What makes a better minibinder against a plant U-box protein

The target is a U-box domain-containing protein from Pentapetalae, possibly just one domain of it.

Target sequence: MDDIEVPTYFICPISLQIMKDPVTAATGITYDRESIEHWLLTCKNTTCPVTQQPLPPDSDLTPNHTLRRLIQAWCIDNASLGVDRIPIDPETFPRQIPFL

Starting binder: DRMRPILRRLQSRGPRISRRELRRHGIRSAREFKREYREALLRESRVVRNNPQLLEWHERRADRWIASGEIRFEEQ

A model of the two together, with the target as the first chain:
Amino acid sequence: MDDIEVPTYFICPISLQIMKDPVTAATGITYDRESIEHWLLTCKNTTCPVTQQPLPPDSDLTPNHTLRRLIQAWCIDNASLGVDRIPIDPETFPRQIPFL
Amino acid sequence: DRMRPILRRLQSRGPRISRRELRRHGIRSAREFKREYREALLRESRVVRNNPQLLEWHERRADRWIASGEIRFEEQ
Repeated sequence: MDDIEVPTYFICPISLQIMKDPVTAATGITYDRESIEHWLLTCKNTTCPVTQQPLPPDSDLTPNHTLRRLIQAWCIDNASLGVDRIPIDPETFPRQIPFL
Repeated sequence: DRMRPILRRLQSRGPRISRRELRRHGIRSAREFKREYREALLRESRVVRNNPQLLEWHERRADRWIASGEIRFEEQ
């Protein structure tokens, strides 16, 4: 197999790429932060592209830490096939000094 | 569909795609890439089909990839 098939739920519905920073919108749909922010703030769109329901540009975007960790683990497991790692969330970054 | 492997490559490894990989799938020019990409998006994504602004978003991103050299062609 020349191509790697990424699990669908790791793919941002806007960018159609693996999510680097998965965030869940008020509609319950998870997007990559950069993409949904660009969609709402730069492109001035007012709806969730997946559900077509209203999504105010100032609505909270809730980080999906569990999904981020699943994507990170998948990327690590597939690094030998050329999959890049996604950025580490600073809040979950392991410390250099793990005594005891 | 010759564009599906390229779409999967974009999903997992981003837009740095070599000329050799593009030519392996029969994509030889920027114009051909943009046409095939648009068609594949419309075929593969209901969200894109239902959102003309999202299709435009992707078309602008493809232009940016080509301009930056992230997607390269042998002779243009």

All structures and outcomes here were predicted by computer, and no binding was measured.

Step 1. Binder Arg8 to Glu and Gln11 to Glu were tried together. Arg8 had rested against target Asp3, while Gln11 had touched target Ile11 and shared a backbone hydrogen bond with target Ile18. The pair was computed to be unfavorable. Glu8 found no stable partner, Glu11 only grazed the target, and binder Arg13 left target Gly82. Added negative charge probably suited the target's acidic N-terminus poorly.

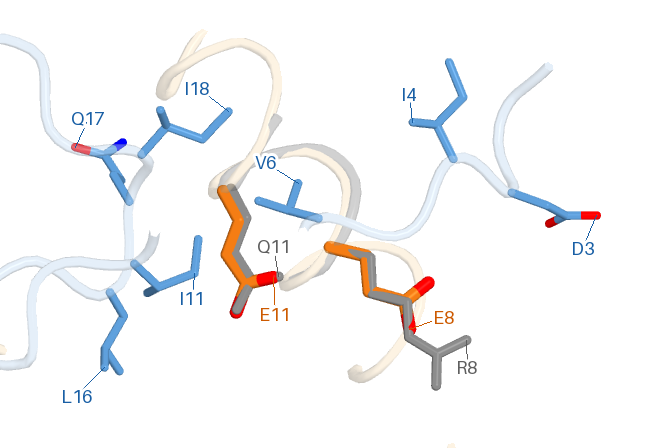
Gln11 to Glu and Arg8 to Glu near target Asp3, Ile11 and Ile18, with old side chains gray, new ones orange and target residues blue. Dashes in these pictures mark polar contacts in a single prediction; some don't hold up in repeat predictions, and the text doesn't count them.

Step 2. Binder Arg13 and Arg61 both went to Asn. Arg13 had lain against target Gly82, and Arg61 had hydrogen-bonded to the target's Ser15 backbone and Gln17. This design came out behind in the prediction. Asn13 skimmed the surface and Asn61 made no lasting contact, probably for lack of reach. Binder Leu10 also lost its backbone bond to target Gln17, although binder Asn51 gained contacts elsewhere.

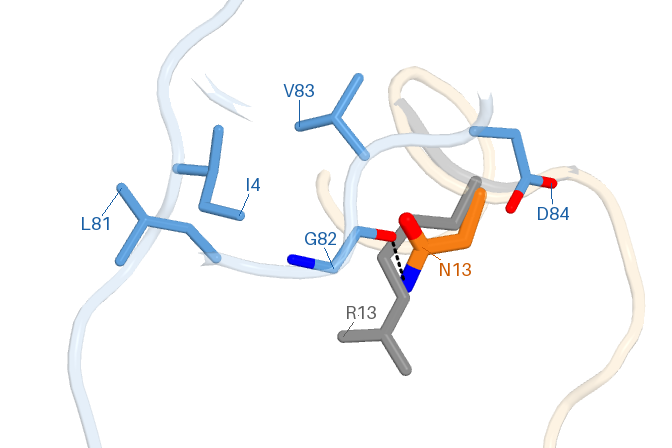
Arg13 to Asn beside target Gly82, Val83 and Asp84.

Step 3. The binder mutations were Leu10 to Met and Asn51 to Lys. Leu10 had made a backbone hydrogen bond to target Gln17, and Asn51, in a loop, had bonded to the backbone of target Pro49. The combination was predicted to be harmful. Lys51 reached target Trp39, Pro49 and Thr47, but both original bonds disappeared, and binder Gln11 traded its bond with target Ile18 for one with Leu16. The new contacts apparently did not compensate.

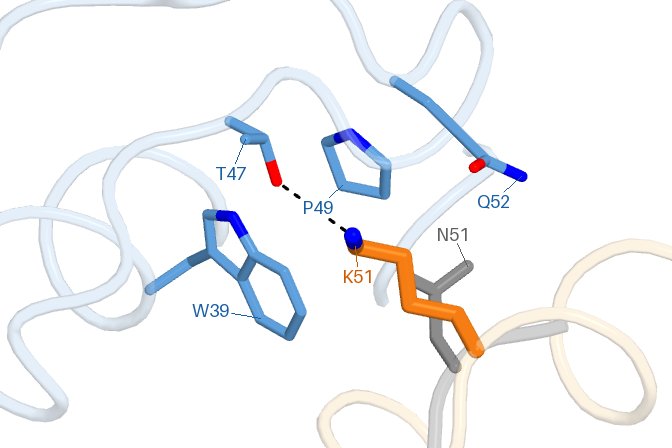
Asn51 to Lys near target Trp39, Thr47 and Pro49.

Step 4. Binder Gln11 to Trp was combined with Arg13 to Leu. The old residues had touched target Ile11 and Ile18, and target Gly82, respectively. Together the mutations were predicted to be deleterious. Trp11 kept the Ile18 backbone bond and engaged target Leu16 in place of Ile11, while Leu13 nestled against target Ile4, Gly82 and Val83. These reasonable-looking contacts do not explain the result.

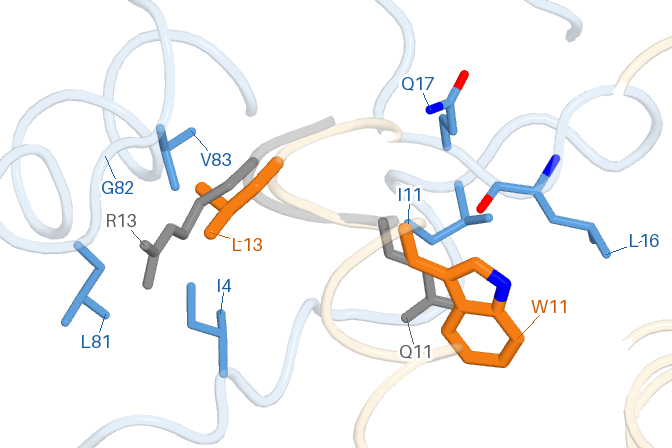
Gln11 to Trp and Arg13 to Leu among target Ile4, Ile11, Leu16, Gly82 and Val83.

Step 5. Binder Leu41, which had brushed target Leu16, became Tyr, and Asn51, bonded to the target's Pro49 backbone, became Gln. The prediction put this variant behind the running best. Tyr41 packed against Leu16, and Gln51 kept the Pro49 bond while also leaning on that residue. No contact was lost, so the cause was unclear.

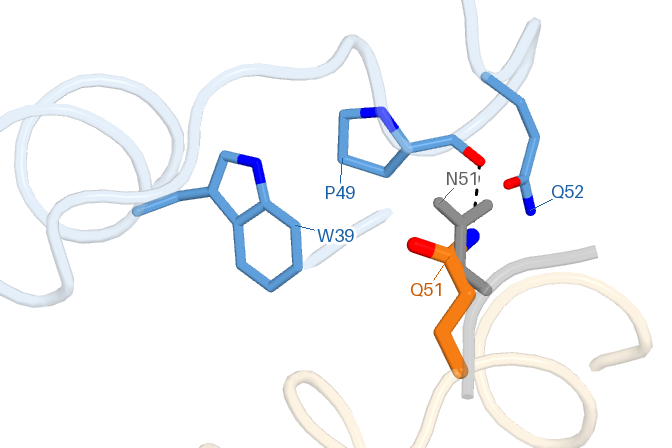
Asn51 to Gln near target Trp39, Pro49 and Gln52.

Step 6. Binder Gln53 to Ser and His58 to Phe both changed helix 5. Gln53 had lain on target Trp39. His58 had hydrogen-bonded to the target's Ile14 backbone and touched its Ser15 and Leu16. The mutations were computed to be strongly unfavorable, and the binder could no longer be placed with confidence. Phe cannot make the histidine's hydrogen bond and Ser offers Trp39 little surface, so either might have been responsible.

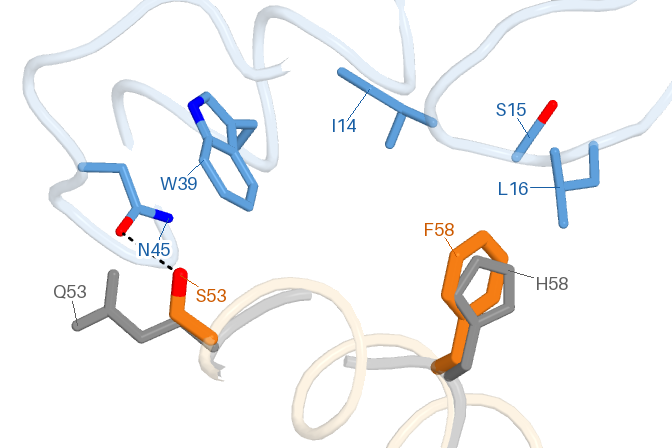
His58 to Phe and Gln53 to Ser with target Ile14, Ser15, Leu16 and Trp39.

Step 7. In helix 1, binder Pro5 went to Lys and Gln11 to Val. Pro5 had been at the fringe of target Asp3, and Gln11 had engaged target Ile11 and Ile18. The pair was predicted to be harmful. Lys5 stayed marginal, and Val11 touched target Val6 and Ile11 without the Ile18 backbone bond. That loss may have mattered, even though binder Arg13 gained a bond to the target's Leu81 backbone.

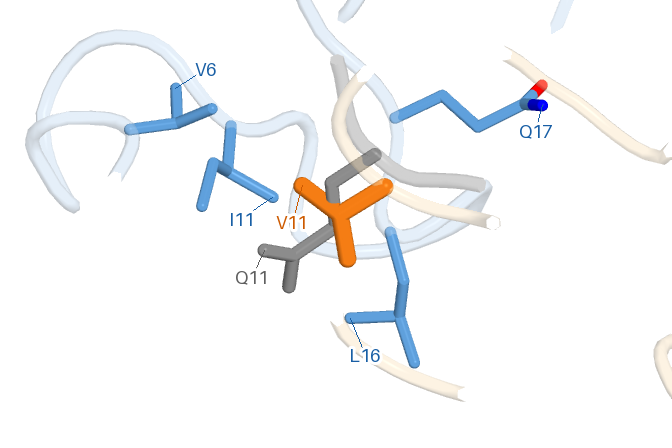
Gln11 to Val beside target Val6 and Ile11.

Step 8. Binder Val47 to Met accompanied Asn51 to Asp. Val47 had sat against target Pro49 and Val50, next to Asn51's bond with the Pro49 backbone. This came out behind in the prediction. Met47 kept the same partners and binder Gln53 picked up target Asn45, but Asp51 hardly met the target. A likely reason is that Asp, unlike Asn, cannot donate a side-chain hydrogen bond to a backbone carbonyl.

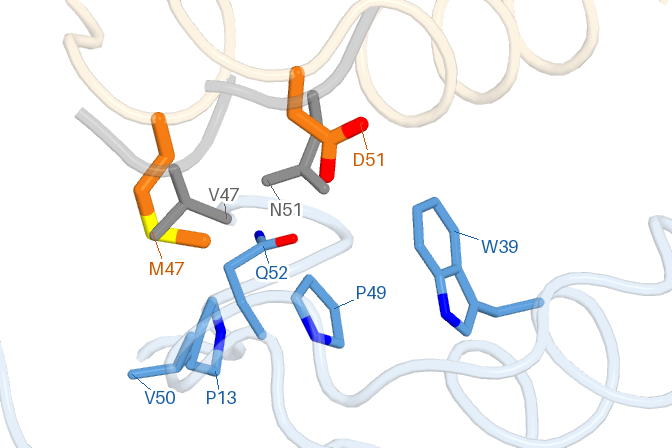
Val47 to Met and Asn51 to Asp around target Pro49 and Val50.

Step 9. The binder received Val48 to Leu and Leu54 to Met. Val48 had grazed target Leu16, and Leu54 had packed against target Ile14 and Trp39. These conservative swaps were predicted to be strongly deleterious. Both new residues kept the same neighbors, so the contacts gave no explanation. Exact shape may matter here, either against the target or within the binder.

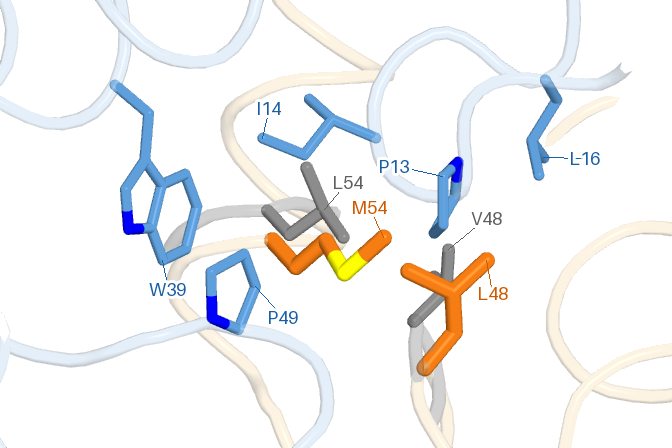
Leu54 to Met and Val48 to Leu near target Ile14, Leu16 and Trp39.

Step 10. Binder Gln53 to Leu was paired with Arg61 to Tyr. Gln53 had touched target Trp39, and Arg61 had bonded to target Ser15 and Gln17. The result was computed to be unfavorable. Leu53 stayed on Trp39, but Tyr61 lay against target His38 and made neither bond. As in step 2, binder Leu10 also lost target Gln17, suggesting that Arg61 helped hold that residue in place.

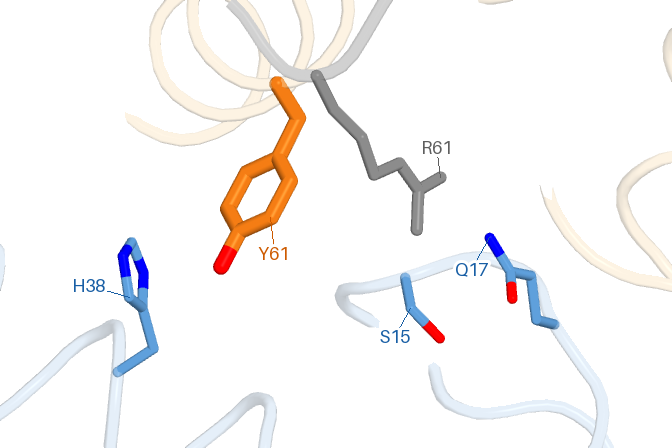
Arg61 to Tyr with target Ser15, Gln17 and His38.

Step 11. Binder Leu10 and Trp57 each became Asp. Leu10 had supplied a backbone bond to target Gln17, while Trp57 had covered target Ile14, Ser15 and His38 and hydrogen-bonded to His38. This design came out far behind in the prediction, with the binder in a different pose. Asp10 had no consistent partner, and Asp57 kept only a His38 bond. Losing the broad aromatic surface plausibly unseated the binder.

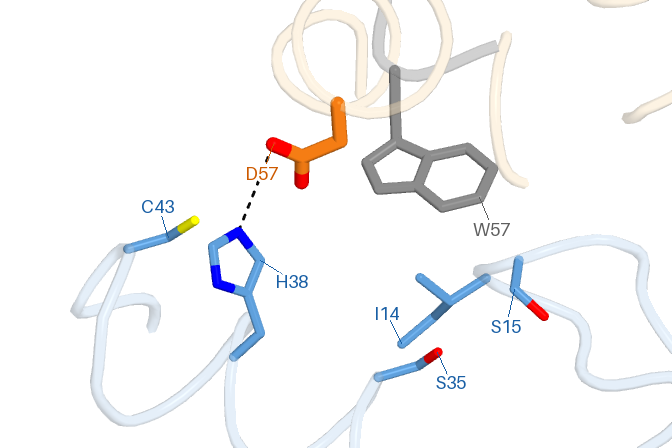
Trp57 to Asp near target Ile14, Ser15 and His38.

Step 12. Binder Gln53, which had rested on target Trp39, was changed to Leu on its own. The mutation was predicted to be beneficial and was carried forward in a new running best. Leu53 met the same tryptophan, and a nonpolar side chain probably suited that ring better than an amide. This also pointed to Arg61 to Tyr as the liability in step 10.

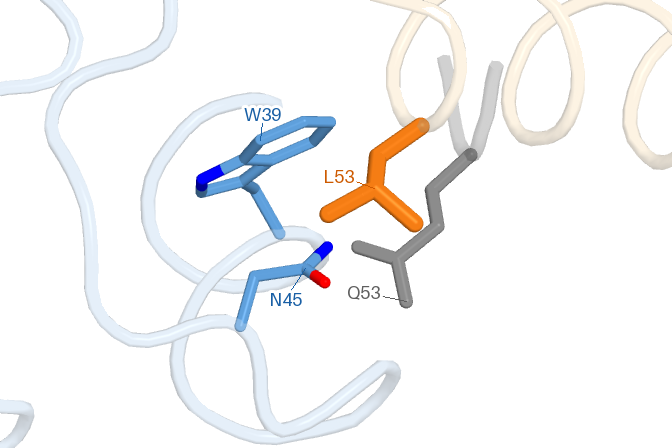
Gln53 to Leu beside target Trp39 and Asn45.

Step 13. Binder Trp57 to Tyr came with Arg64 to Glu. In the running best, Trp57 had touched target Ile14, Ser15, His38 and Trp39, and Arg64 had skimmed His38. The pair was predicted to be harmful. Tyr57 kept the His38 hydrogen bond and reached target Cys43 but left Ser15, while Glu64 had no stable contact. Binder Leu10 and Arg61 both lost their bonds to target Gln17, a possible source of the cost.

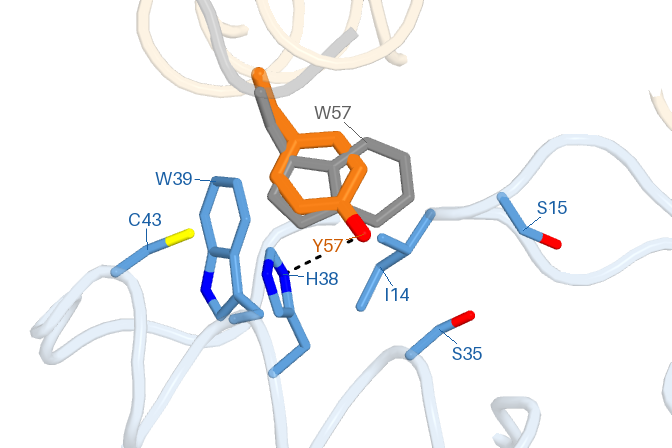
Trp57 to Tyr among target Ile14, Ser15, His38, Trp39 and Cys43.

Step 14. The binder mutations were Ser12 to Ala and Glu39 to Arg. Ser12 had by now only brushed the target around Ile4, Val6 and Val83, and Glu39 had no regular partner. The pair was computed to be favorable, and both entered the running best. Ala12 settled against Ile4, Arg39 stayed off the interface, and binder Arg8 formed a salt bridge with target Glu5. Better nonpolar packing or added positive charge could each have helped.

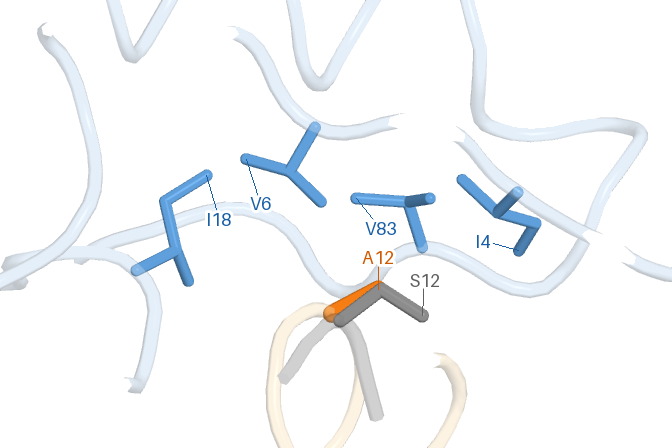
Ser12 to Ala near target Ile4, Val6, Ile18 and Val83.

Step 15. Binder Leu10, whose backbone had bonded to target Gln17, went to His. This single mutation was predicted to be deleterious. His10 kept that bond and added both packing and a further hydrogen bond with Gln17, so the contacts did not account for the outcome. Leucine may have served the binder's own fold better.

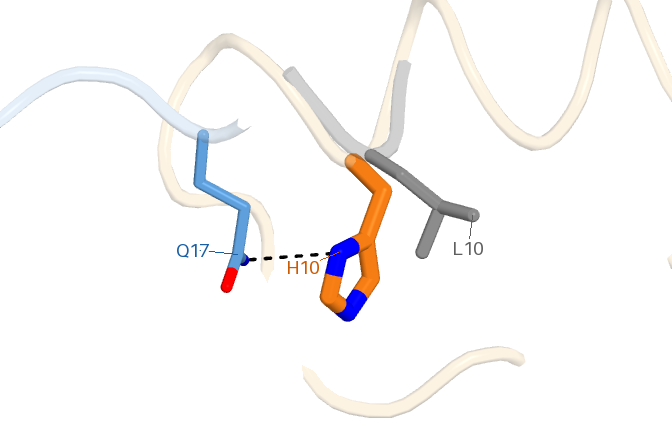
Leu10 to His beside target Gln17.

Step 16. Binder Leu53, lying on target Trp39, was returned to Gln. The reversal came out behind in the prediction, so Leu stayed. Gln53 still touched Trp39, and binder Val47 regained target Pro49. In agreement with step 12, the nonpolar character of position 53 seemed to matter more than simply making contact.

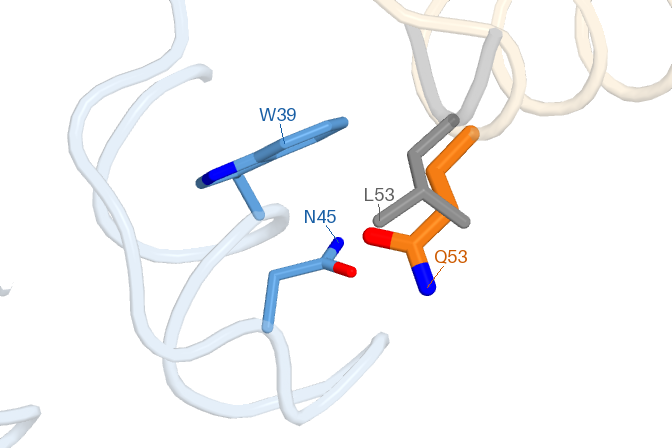
Leu53 to Gln next to target Trp39 and Asn45.

Step 17. Binder Arg13 to Thr was tried with Pro15 to Asn. Arg13 had packed against target Gly82, and Pro15, in a loop, had grazed target Gln17. The combination was computed to be unfavorable. Thr13 only brushed target Gly82 and Val83, and Asn15 remained peripheral. Losing the arginine's contact or the proline's rigidity could have contributed.

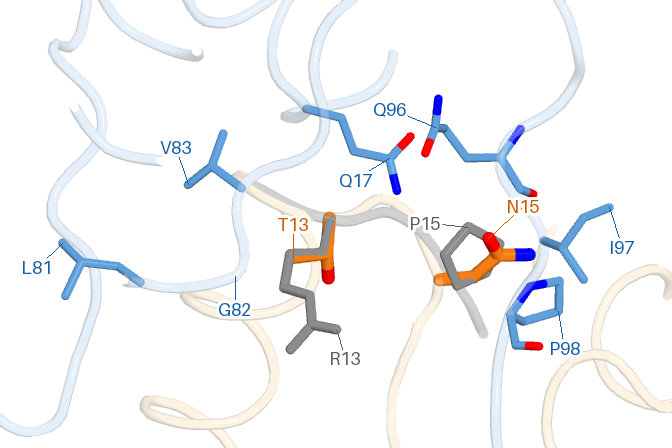
Arg13 to Thr and Pro15 to Asn near target Gln17, Gly82 and Val83.

Step 18. Binder Ala12, which had touched target Ile4, became Ile, and Ile27, a loop residue without a regular target partner, became Leu. The pair was predicted to be helpful, and both were kept. Ile12 packed against target Val6 and Val83 instead, binder Gln11 gained Val6, and Leu27 stayed off the interface. The larger side chain probably filled this hydrophobic patch better, though it was never tested alone.

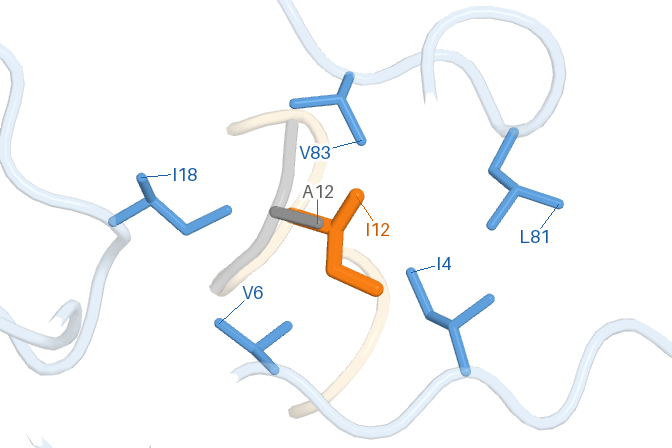
Ala12 to Ile among target Ile4, Val6, Ile18 and Val83.

The best design overall came from step 18 and carried Ser12 to Ile, Ile27 to Leu, Glu39 to Arg and Gln53 to Leu. It came out far ahead of the start in the prediction, with a confidently modelled interface.

Final binder: DRMRPILRRLQIRGPRISRRELRRHGLRSAREFKREYRRALLRESRVVRNNPLLLEWHERRADRWIASGEIRFEEQ

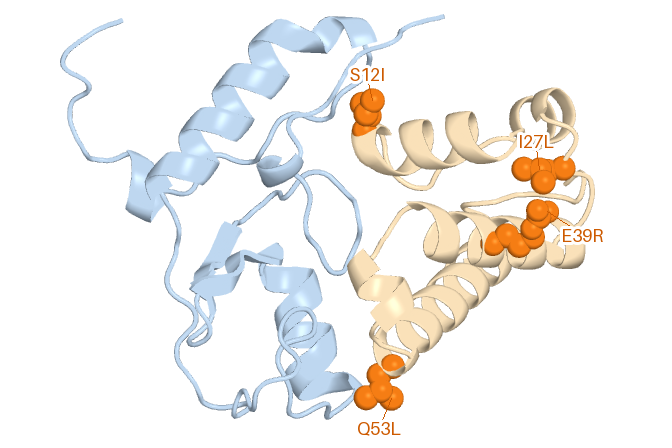
The final complex, with the target pale blue, the binder pale orange and side chains that differ from the start as orange spheres.

The predictions favor a binder that combines nonpolar packing with well-placed hydrogen bonds. On helix 5, they favor Leu53 on target Trp39, Leu54 against target Ile14 and Trp39, and the large ring of Trp57 across target Ile14, Ser15, His38 and Trp39. His58 and Arg61 supply bonds to the target's Ile14 and Ser15 backbone and to Gln17. Nearby, binder Val47 covers target Val50, and Asn51 offers a short amide to the target's Pro49 backbone.

On helix 1, the predictions favor Leu10 and Gln11 with their backbone bonds to target Gln17 and Ile18, a hydrophobic residue at 12 facing target Val6 and Val83, and Arg13 against target Gly82.

They argue against adding acidic residues at binder positions 8, 10, 11, 51 and 57, shrinking Trp57, replacing His58 or Arg61, and assuming that swaps at 48 and 54 are safe. Most of that evidence came from paired mutations, so the firmest preferences are Leu over Gln at 53, Leu over His at 10 and Arg over Tyr at 61. Extra contacts alone were no guarantee of better predicted binding.